Tuning an antibody against FAM136A

The target is protein FAM136A from Rhabditida, an order of nematodes, and the sequence used may cover just one domain. The binding site is a mostly helical surface with an adjoining loop, mixing hydrophobic, polar and acidic side chains.

Target sequence: MNRDIVETCVEHCNQPVKNATSILQKELDDLQAQLNRCAMTCFDKATQKFGPDPTKYTETENKEFDKQLSNCACSCVDDHIKLLPKIRKRLIDSYQRFLK

Starting antibody Fv: VH: DVQLQESGPSLVKPSQTLSLTCSVTGDSFSSGFLSWIRKFPGNRLEYMGYVLLSVFYDYNPSLKSRISITRDTSKNQYYLDLNSVTTEDTATYYCANFFFLYWGQGTLVTVSA VL: DIVLTQSPATLSVTPGNSVSLSCRASQSVSNRFHWYQQKSHESPRLLIKYADSLDSGIPSRFSGSGSGTDFTLSINSVETEDFGMYFCQQFDGDYATFGGGTKLEIK

The two are predicted to dock like this:
Amino acid sequence: MNRDIVETCVEHCNQPVKNATSILQKELDDLQAQLNRCAMTCFDKATQKFGPDPTKYTETENKEFDKQLSNCACSCVDDHIKLLPKIRKRLIDSYQRFLK
Amino acid sequence: DVQLQESGPSLVKPSQTLSLTCSVTGDSFSSGFLSWIRKFPGNRLEYMGYVLLSVFYDYNPSLKSRISITRDTSKNQYYLDLNSVTTEDTATYYCANFFFLYWGQGTLVTVSA
Amino acid sequence: DIVLTQSPATLSVTPGNSVSLSCRASQSVSNRFHWYQQKSHESPRLLIKYADSLDSGIPSRFSGSGSGTDFTLSINSVETEDFGMYFCQQFDGDYATFGGGTKLEIK
């Protein structure tokens, strides 16, 4: 088998995978940035209510702070989980384009 | 009072992974928000990143391909992993809480062959 | 990233005199802004928290002021133990950032 033919085939087969990986990484980076921004907003709201130094909270304040933060963070995750089917579809569509 | 303590190796060879632990004691705050910072020779401070609730994290873009910050809630310990180190990663490494009100003592990590 | 520019880089002072250290931010920041002292081989020591609040155990000769983009650390009647590096820090943006430091040294 000619070595040049084999190397060309390997490069051709790898290109759609490299393109799909780059697109997936961009989508995941965007999702993480959205989640981080959402979680930081949750944290800011909680600290506006209870104060900026959690080591000074009473035991009751600690429980309320943790509950408010966790509830808000869960909502961030729930809202962003709804995006995963769309991300999957964009990735599939992009990979199919490169196979053409 | 809250106390933070860094631990790990003081010497790491180039291309290896630097792994550090931050142990937190005396803290009733259970949500877990911790940052890592390093100080280079020459006194420049660099924020490395954070972890929140074991699920949310963000890293300094200059480190993003090499860094991982994680939490073990059962031990109230936080971890820094920095892959593929070079001599330029020689620094004193600190952990601190989110508001930077409490810092660990720092641990010097030297990267040399 | 929010860039913090400290000036001067080095400040020489005779003990007993008063000094001011400047930190300027590239964009407006909230009171999520701290001042630290760091001596050789030590952890950063928090001096002023939230721009103008003296941390517990810090001598009253230290004070902080400013808002927005311009922040000042003042030391009234400098003592010999005050020589060392001083850093400003913001944690209002997406990432915390630090100033390059001001070295306070004996004249």
């Amino acid at each position: 088998m000619n070595r040049d033919i084999v190397e060309t085939c390997v490069e051709h087969c790898n290109q759609p995978v490299k393109n799909a990986t780059s697109i997936l990484q961009k989508e995941l980076d965007d999702l993480q940035a959205q989640l981080n921004r959402c979680a930081m907003t949750c944290f800011d709201k909680a600290t506006q209510k209870f104060g900026p130094d959690p080591t000074k909270y009473t035991e009751t304040e600690n429980k309320e702070f943790d509950k408010q933060l966790s509830n808000c963070a869960c909502s961030c995750v729930d809202d962003h989980i709804k995006l995963l089917p769309k991300i999957r579809k964009r990735l599939i569509d992009s990979y199919q384009r490169f196979l053409k | 009072d809250v106390q933070l303590q860094e631990s790990g190796p003081s010497l790491v060879k180039p291309s290896q992974t630097l792994s550090l632990t931050c142990s937190v004691t005396g803290d009733s705050f259970s949500s877990g928000f911790l940052s890592w910072i390093r100080k280079f020779p020459g006194n420049r401070l660099e924020y490395m990143g954070y972890v929140l609730l074991s699920v949310f994290y963000d890293y300094n873009p200059s480190l993003k391909s090499r860094i991982s910050i994680t939490r073990d809630t059962s031990k109230n310990q936080y971890y820094l992993d920095l892959n593929s180190v070079t001599t330029e990663d020689t620094a004193t490494y600190y952990c601190a809480n989110f508001f930077f009100l409490y810092w660990g003592q720092g641990t010097l990590v030297t990267v040399s062959a | 990233d929010i860039v913090l520019t400290q000036s001067p880089a080095t400040l020489s002072v005779t003990p007993g005199n008063s000094v001011s250290l400047s930190c300027r931010a590239s964009q407006s920041v909230s009171n999520r802004f701290h001042w630290y002292q760091q001596k050789s081989h030590e952890s950063p020591r928090l001096l002023i928290k939230y721009a103008d609040s003296l941390d517990s155990g810090i001598p009253s000769r230290f004070s902080g002021s400013g808002s927005g983009t311009d922040f000042t650390l003042s030391i009234n009647s400098v003592e010999t133990e005050d020589f060392g590096m001083y850093f400003c820090q913001q944690f209002d943006g997406d990432y915390a950032t630090f100033g390059g430091g001001t070295k306070l040294e004996i004249k």

All structures and outcomes here are computed rather than measured, so real binding may differ. Numbering runs sequentially along each chain. Antibody residues always carry VH (heavy) or VL (light), and all others belong to the target. Each mutant is built on, and compared with, the best design so far, called the reference.

1. Is the mutant with VH Phe98→Val and VH Phe99→Leu a weaker or stronger partner for the target? Result: Weaker, the prediction suggests. In the reference, these CDR-H3 rings lie against the target, VH Phe98 on Met40 and Phe43, and VH Phe99 on Phe43, Thr47, Pro52 and Pro54. The mutant cannot be placed reliably, so lost packing is only a plausible explanation. The starting design remains the reference.

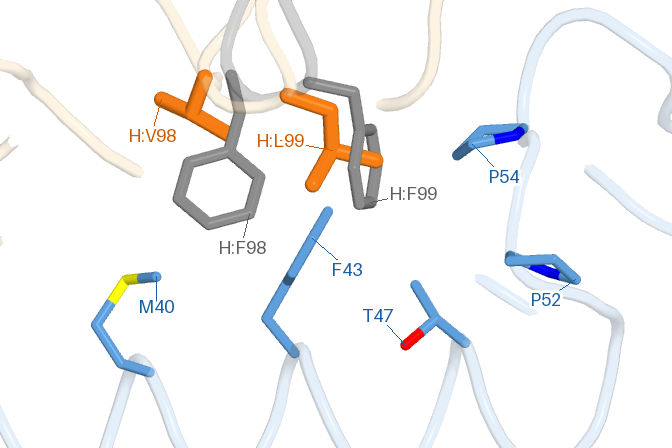
VH Phe98→Val and VH Phe99→Leu near Met40, Phe43 and Pro54, with old side chains gray, new ones orange and target residues blue. Each close-up shows one of several predicted models, with close polar atoms joined by dashes; the text counts only contacts that most of the models share.

2. Would you expect VH Leu53→Tyr and VL Asp94→Ser to destabilise the complex? Result: No, it is predicted to be greatly stabilised. In CDR-H2, the leucine rests on Leu69, whereas the tyrosine covers Ser70 and Ala73, small residues that may leave room for a broad ring. The CDR-L3 serine grazes Asn36, where the aspartate has no steady contact. VH Phe56 also gains Cys76, while VH Ser30 loses its hydrogen bond to Asp66. The replacements share the credit, and both enter the reference.

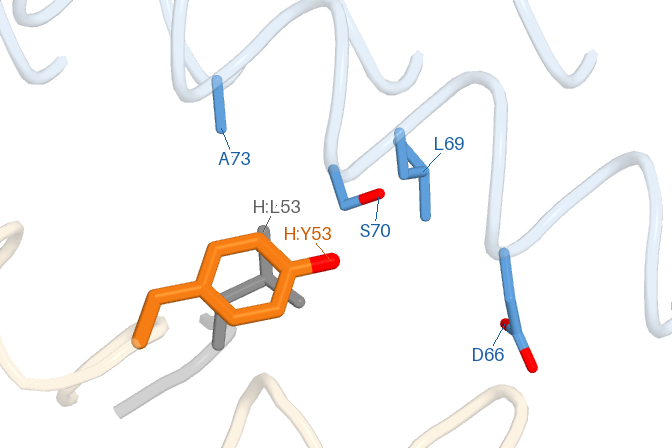
VH Leu53→Tyr beside Asp66, Leu69, Ser70 and Ala73.

3. Can you tell whether VH Tyr50→Arg and VL Ser94→Asn damage the interface? Result: Yes, predicted binding suffers. VH Tyr50, in CDR-H2, hydrogen-bonds to Asn36 and presses against Met40. Arginine only brushes Met40, perhaps because a charged, flexible chain covers methionine poorly. VL Asn94 loses the light touch on Asn36, and a new salt bridge from VH Lys64 to Asp29 does not rescue the mutant.

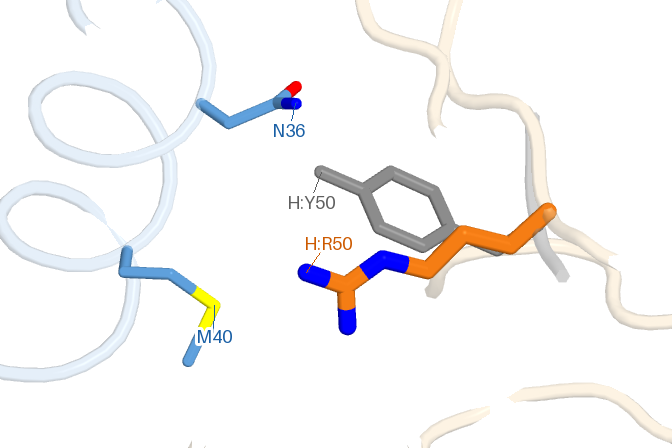
VH Tyr50→Arg beside Asn36 and Met40.

4. Do VH Phe33→Arg and VH Leu52→Phe make a weaker or stronger partner? Result: Apparently neither, as modelled. The CDR-H1 arginine keeps the old ring's contact with Phe43. In CDR-H2, VH Phe52 extends the leucine's Phe43 contact to Ala39 and Leu69, and VH Val55 gains a backbone hydrogen bond to Gln32. A gain and a cost may cancel, or both replacements may be neutral. Neither is kept.

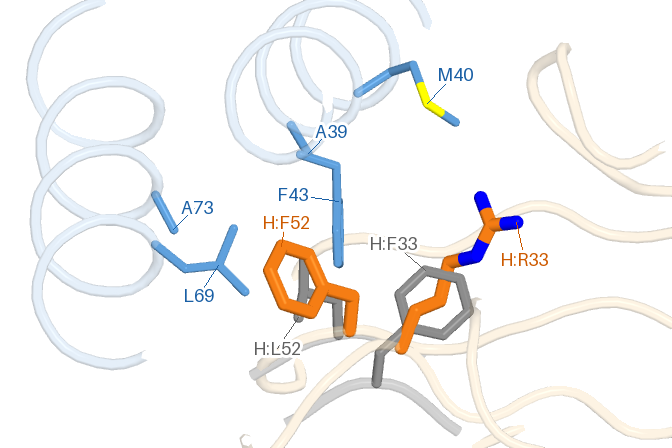
VH Leu52→Phe and VH Phe33→Arg near Ala39, Phe43 and Leu69.

5. Would you expect VH Asp58→Gly and VL Arg32→Tyr to destabilise the complex? Result: Yes, a large loss of stability is predicted. VL Arg32, in CDR-L1, trades its salt bridge with Asp44 for tyrosine packing on Met40, while VH position 58 skims Asn36 either way. Elsewhere, VH Lys64 pairs with Asp29 and VL Phe91 meets Met40, but VH Phe99 leaves Phe65 and VL Tyr50 leaves Asp53. The missing charge pair is a likely cause, though glycine could also loosen CDR-H2.

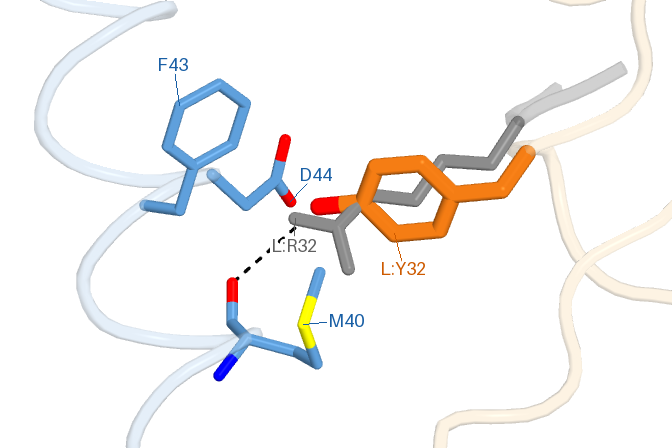
VL Arg32→Tyr near Met40, Phe43 and Asp44, with the old binder overlaid on the new pose.

6. Can you tell whether VH Gly32→Asp and VL Asp52→Thr harm the interface? Result: Yes, binding is expected to suffer. These positions, in CDR-H1 and CDR-L2, have no lasting target contact before or after, and VH Val55 even gains a backbone hydrogen bond to Gln32. The contacts do not explain this loss.

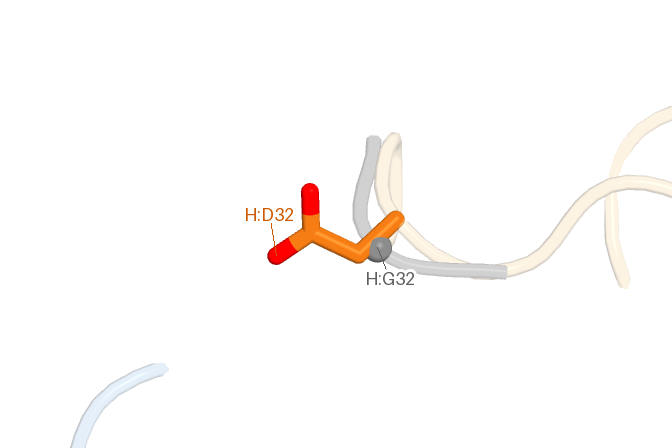
VH Gly32→Asp, with no target residue close enough to draw.

7. Is the mutant with VH Tyr57→Ser and VL Ser94→Val a weaker or stronger partner? Result: Weaker, by prediction. VH Tyr57, in CDR-H2, leans on Gln32 and makes backbone hydrogen bonds to Gln32 and Asn36. Serine keeps only the bond to Gln32. VL Val94 swaps a faint Asn36 contact for packing on Met40, and VH Asp58 gains a hydrogen bond to Asn36, but these additions may not repay the loss of the ring.

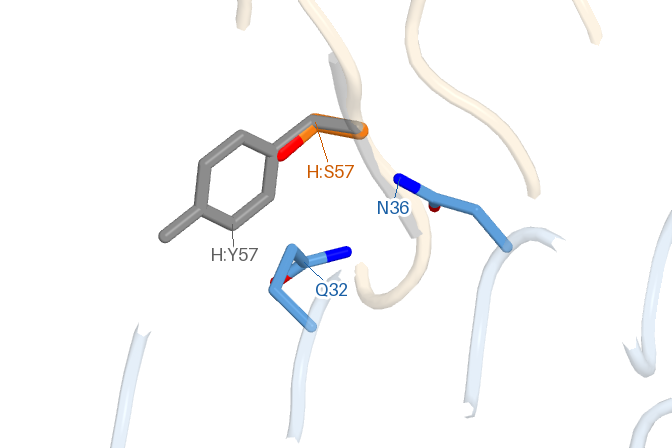
VH Tyr57→Ser beside Gln32 and Asn36.

8. Would you expect VH Leu52→Ile and VL Arg32→His to destabilise the complex? Result: Yes, computed stability falls sharply. The reference has the leucine against Phe43 and the arginine paired with Asp44, while the mutant has no dependable binding geometry. Histidine, shorter and mostly uncharged, is probably a poor partner for aspartate, although isoleucine's different branching may matter too.

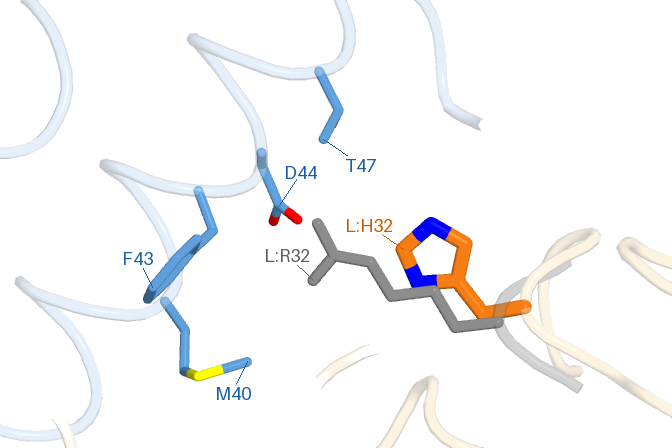
VL Arg32→His near Met40, Phe43, Asp44 and Thr47.

9. Can you tell whether VH Tyr53→Thr and VL Tyr50→His damage the interface? Result: Yes, modelled binding suffers badly. VH Tyr53 covers Ser70 and Ala73. VL Tyr50, in CDR-L2, lies on Pro52 and Asp53 and hydrogen-bonds to the Pro52 backbone. Shorter side chains may fail to reach either patch, but the mutant's placement is too uncertain to say.

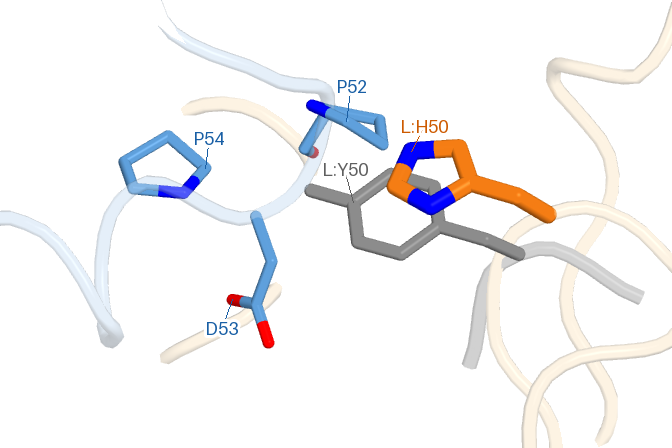
VL Tyr50→His beside Pro52, Asp53 and Pro54.

10. Do VH Tyr57→Phe and VH Tyr102→Lys give a weaker or stronger partner? Result: Neither, it appears from the prediction. Phenylalanine preserves the Gln32 packing and the backbone bonds to Gln32 and Asn36, suggesting that the hydroxyl is dispensable. In CDR-H3, lysine gives up a marginal contact with Thr55, while VH Leu101 picks up Pro54. The reference stays unchanged.

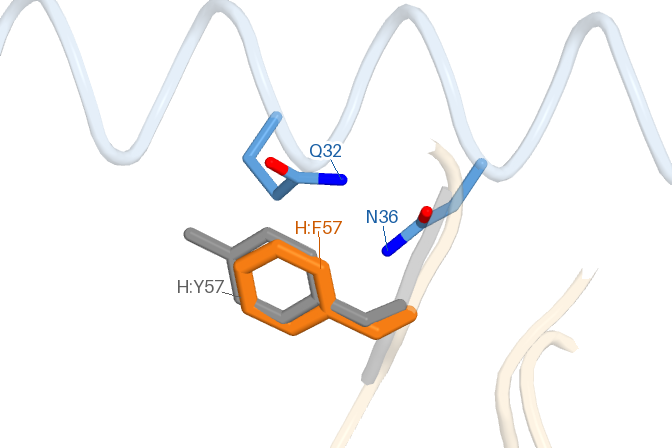
VH Tyr57→Phe beside Gln32 and Asn36.

11. Would you expect VH Tyr50→Phe and VH Phe56→Pro to destabilise the complex? Result: Yes, severe destabilisation is predicted. VH Phe56, in CDR-H2, nestles among the hydrophobic Leu35, Ala39, Ala73, Cys76 and Val77. Proline removes that ring and restricts the backbone, while VH Phe50 lacks a hydroxyl to offer Asn36. Either could hurt, and no trustworthy mutant pose emerges.

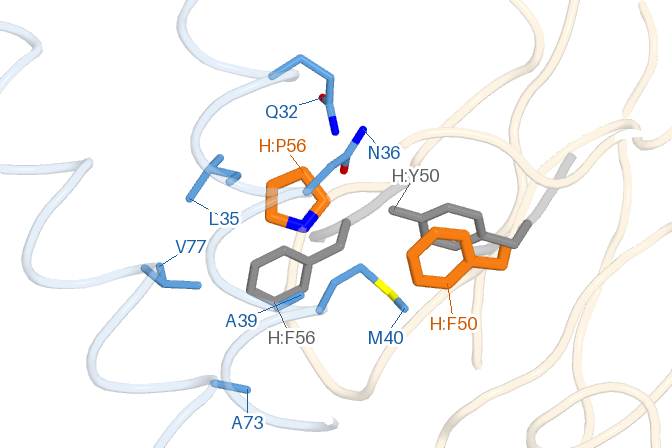
VH Phe56→Pro and VH Tyr50→Phe near Leu35, Asn36, Met40 and Val77.

12. Can you tell whether VH Tyr50→Leu and VH Val55→Ser harm the interface? Result: Yes, predicted binding drops steeply. The tyrosine engages Asn36 and Met40, whereas the valine, also in CDR-H2, only skirts Gln32 and Val77. Losing the tyrosine therefore seems the likelier cause, but the mutant's contacts cannot be read with confidence.

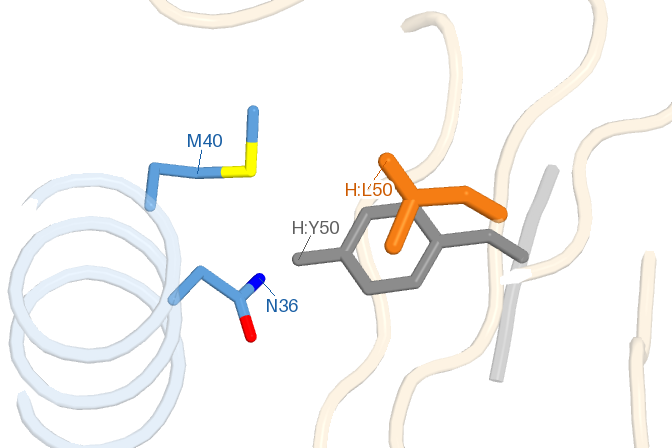
VH Tyr50→Leu beside Asn36 and Met40.

13. Is the mutant with VH Phe56→Leu and VL Arg32→Val a weaker or stronger partner? Result: Far weaker, as computed. Leucine offers less surface than the ring to the patch around Leu35 and Val77, and valine cannot form the Asp44 salt bridge. With no convincing pose for the mutant, either or both could be responsible.

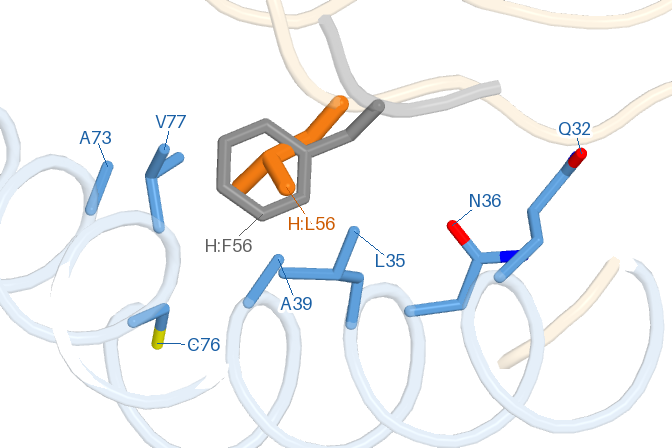
VH Phe56→Leu near Leu35, Ala39, Ala73, Cys76 and Val77.

14. Would you expect VH Tyr53→Leu and VH Phe98→Trp to destabilise the complex? Result: Yes, it is predicted to be less stable. The tyrosine's packing on Ser70 and Ala73 fades to glancing contacts with them and Leu69. VH Phe56 loses Cys76, and VH Ser30 regains its bond to Asp66. Tryptophan keeps the old ring's partners, Met40 and Phe43, which points to the lost tyrosine without proving it responsible.

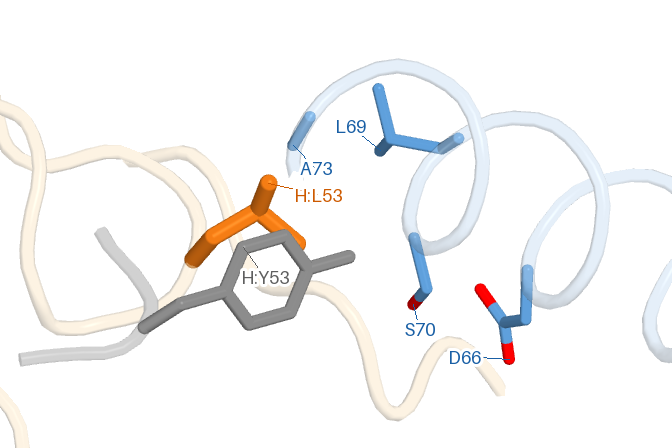
VH Tyr53→Leu beside Asp66, Leu69, Ser70 and Ala73.

15. Can you tell whether VH Phe33→Gly and VH Phe98→Met damage the interface? Result: No, binding is expected to hold. Glycine gives up the contact with Phe43, and methionine keeps Phe43 but loses Met40. A long hydrophobic side chain at VH position 98 may cover this patch well enough. The pair is not carried forward.

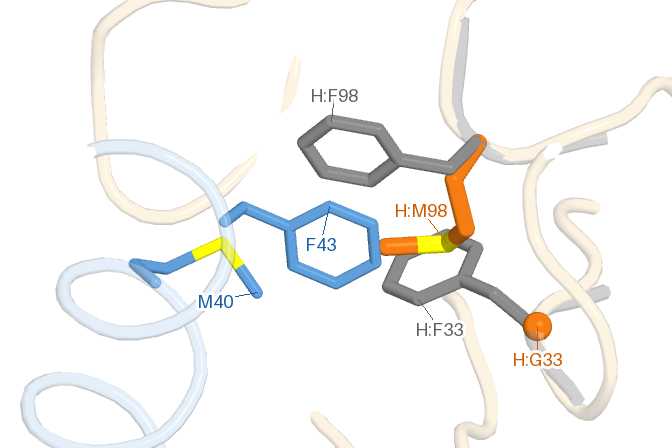
VH Phe98→Met and VH Phe33→Gly beside Met40 and Phe43.

16. Do VH Phe29→Ile and VH Leu52→Phe make a weaker or stronger partner? Result: Stronger, the prediction suggests. In CDR-H1, isoleucine drops the ring's contact with Pro54. VH Phe52 keeps Phe43 and adds Ala39, Leu69 and Ala73, plausibly filling hydrophobic space between the helices. The same replacement brings no net gain alongside VH Arg33 in mutant 4, so the credit belongs to the pair. Both are kept.

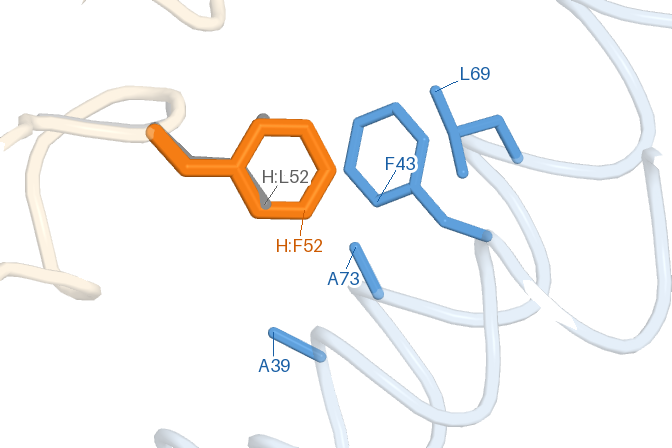
VH Leu52→Phe among Ala39, Phe43, Leu69 and Ala73.

Mutant 16 is the best design, carrying VH Phe29→Ile, VH Leu52→Phe, VH Leu53→Tyr and VL Asp94→Ser. It is predicted to be a far better binder than the start, with moderate confidence in the modelled interface.

Final design: VH: DVQLQESGPSLVKPSQTLSLTCSVTGDSISSGFLSWIRKFPGNRLEYMGYVFYSVFYDYNPSLKSRISITRDTSKNQYYLDLNSVTTEDTATYYCANFFFLYWGQGTLVTVSA VL: DIVLTQSPATLSVTPGNSVSLSCRASQSVSNRFHWYQQKSHESPRLLIKYADSLDSGIPSRFSGSGSGTDFTLSINSVETEDFGMYFCQQFDGSYATFGGGTKLEIK

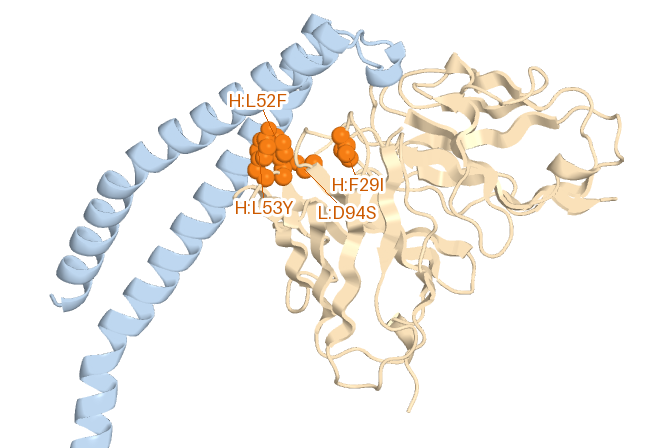
The whole final complex, with the target pale blue, the binder pale orange and side chains that differ from the start as orange spheres.

What does this target want? Since replacements come in pairs, preferences at single positions are inferences. The predictions favor an aromatic CDR-H2 against the helices: VH Phe52 between Phe43 and Leu69, VH Tyr53 over Ser70 and Ala73, VH Phe56 in the patch around Leu35 and Val77, VH Tyr50 on Met40, and tyrosine or phenylalanine at VH position 57 against Gln32. Around this core, they favor a sizeable hydrophobic residue at VH position 98, rings at VH Phe99 and VL Tyr50 along the target's loop, and the positive VL Arg32 opposite Asp44.

VH positions 29, 33 and 102 appear more forgiving. The changes to avoid, on these predictions, are trading the core rings for smaller or charged side chains and removing the arginine that faces Asp44.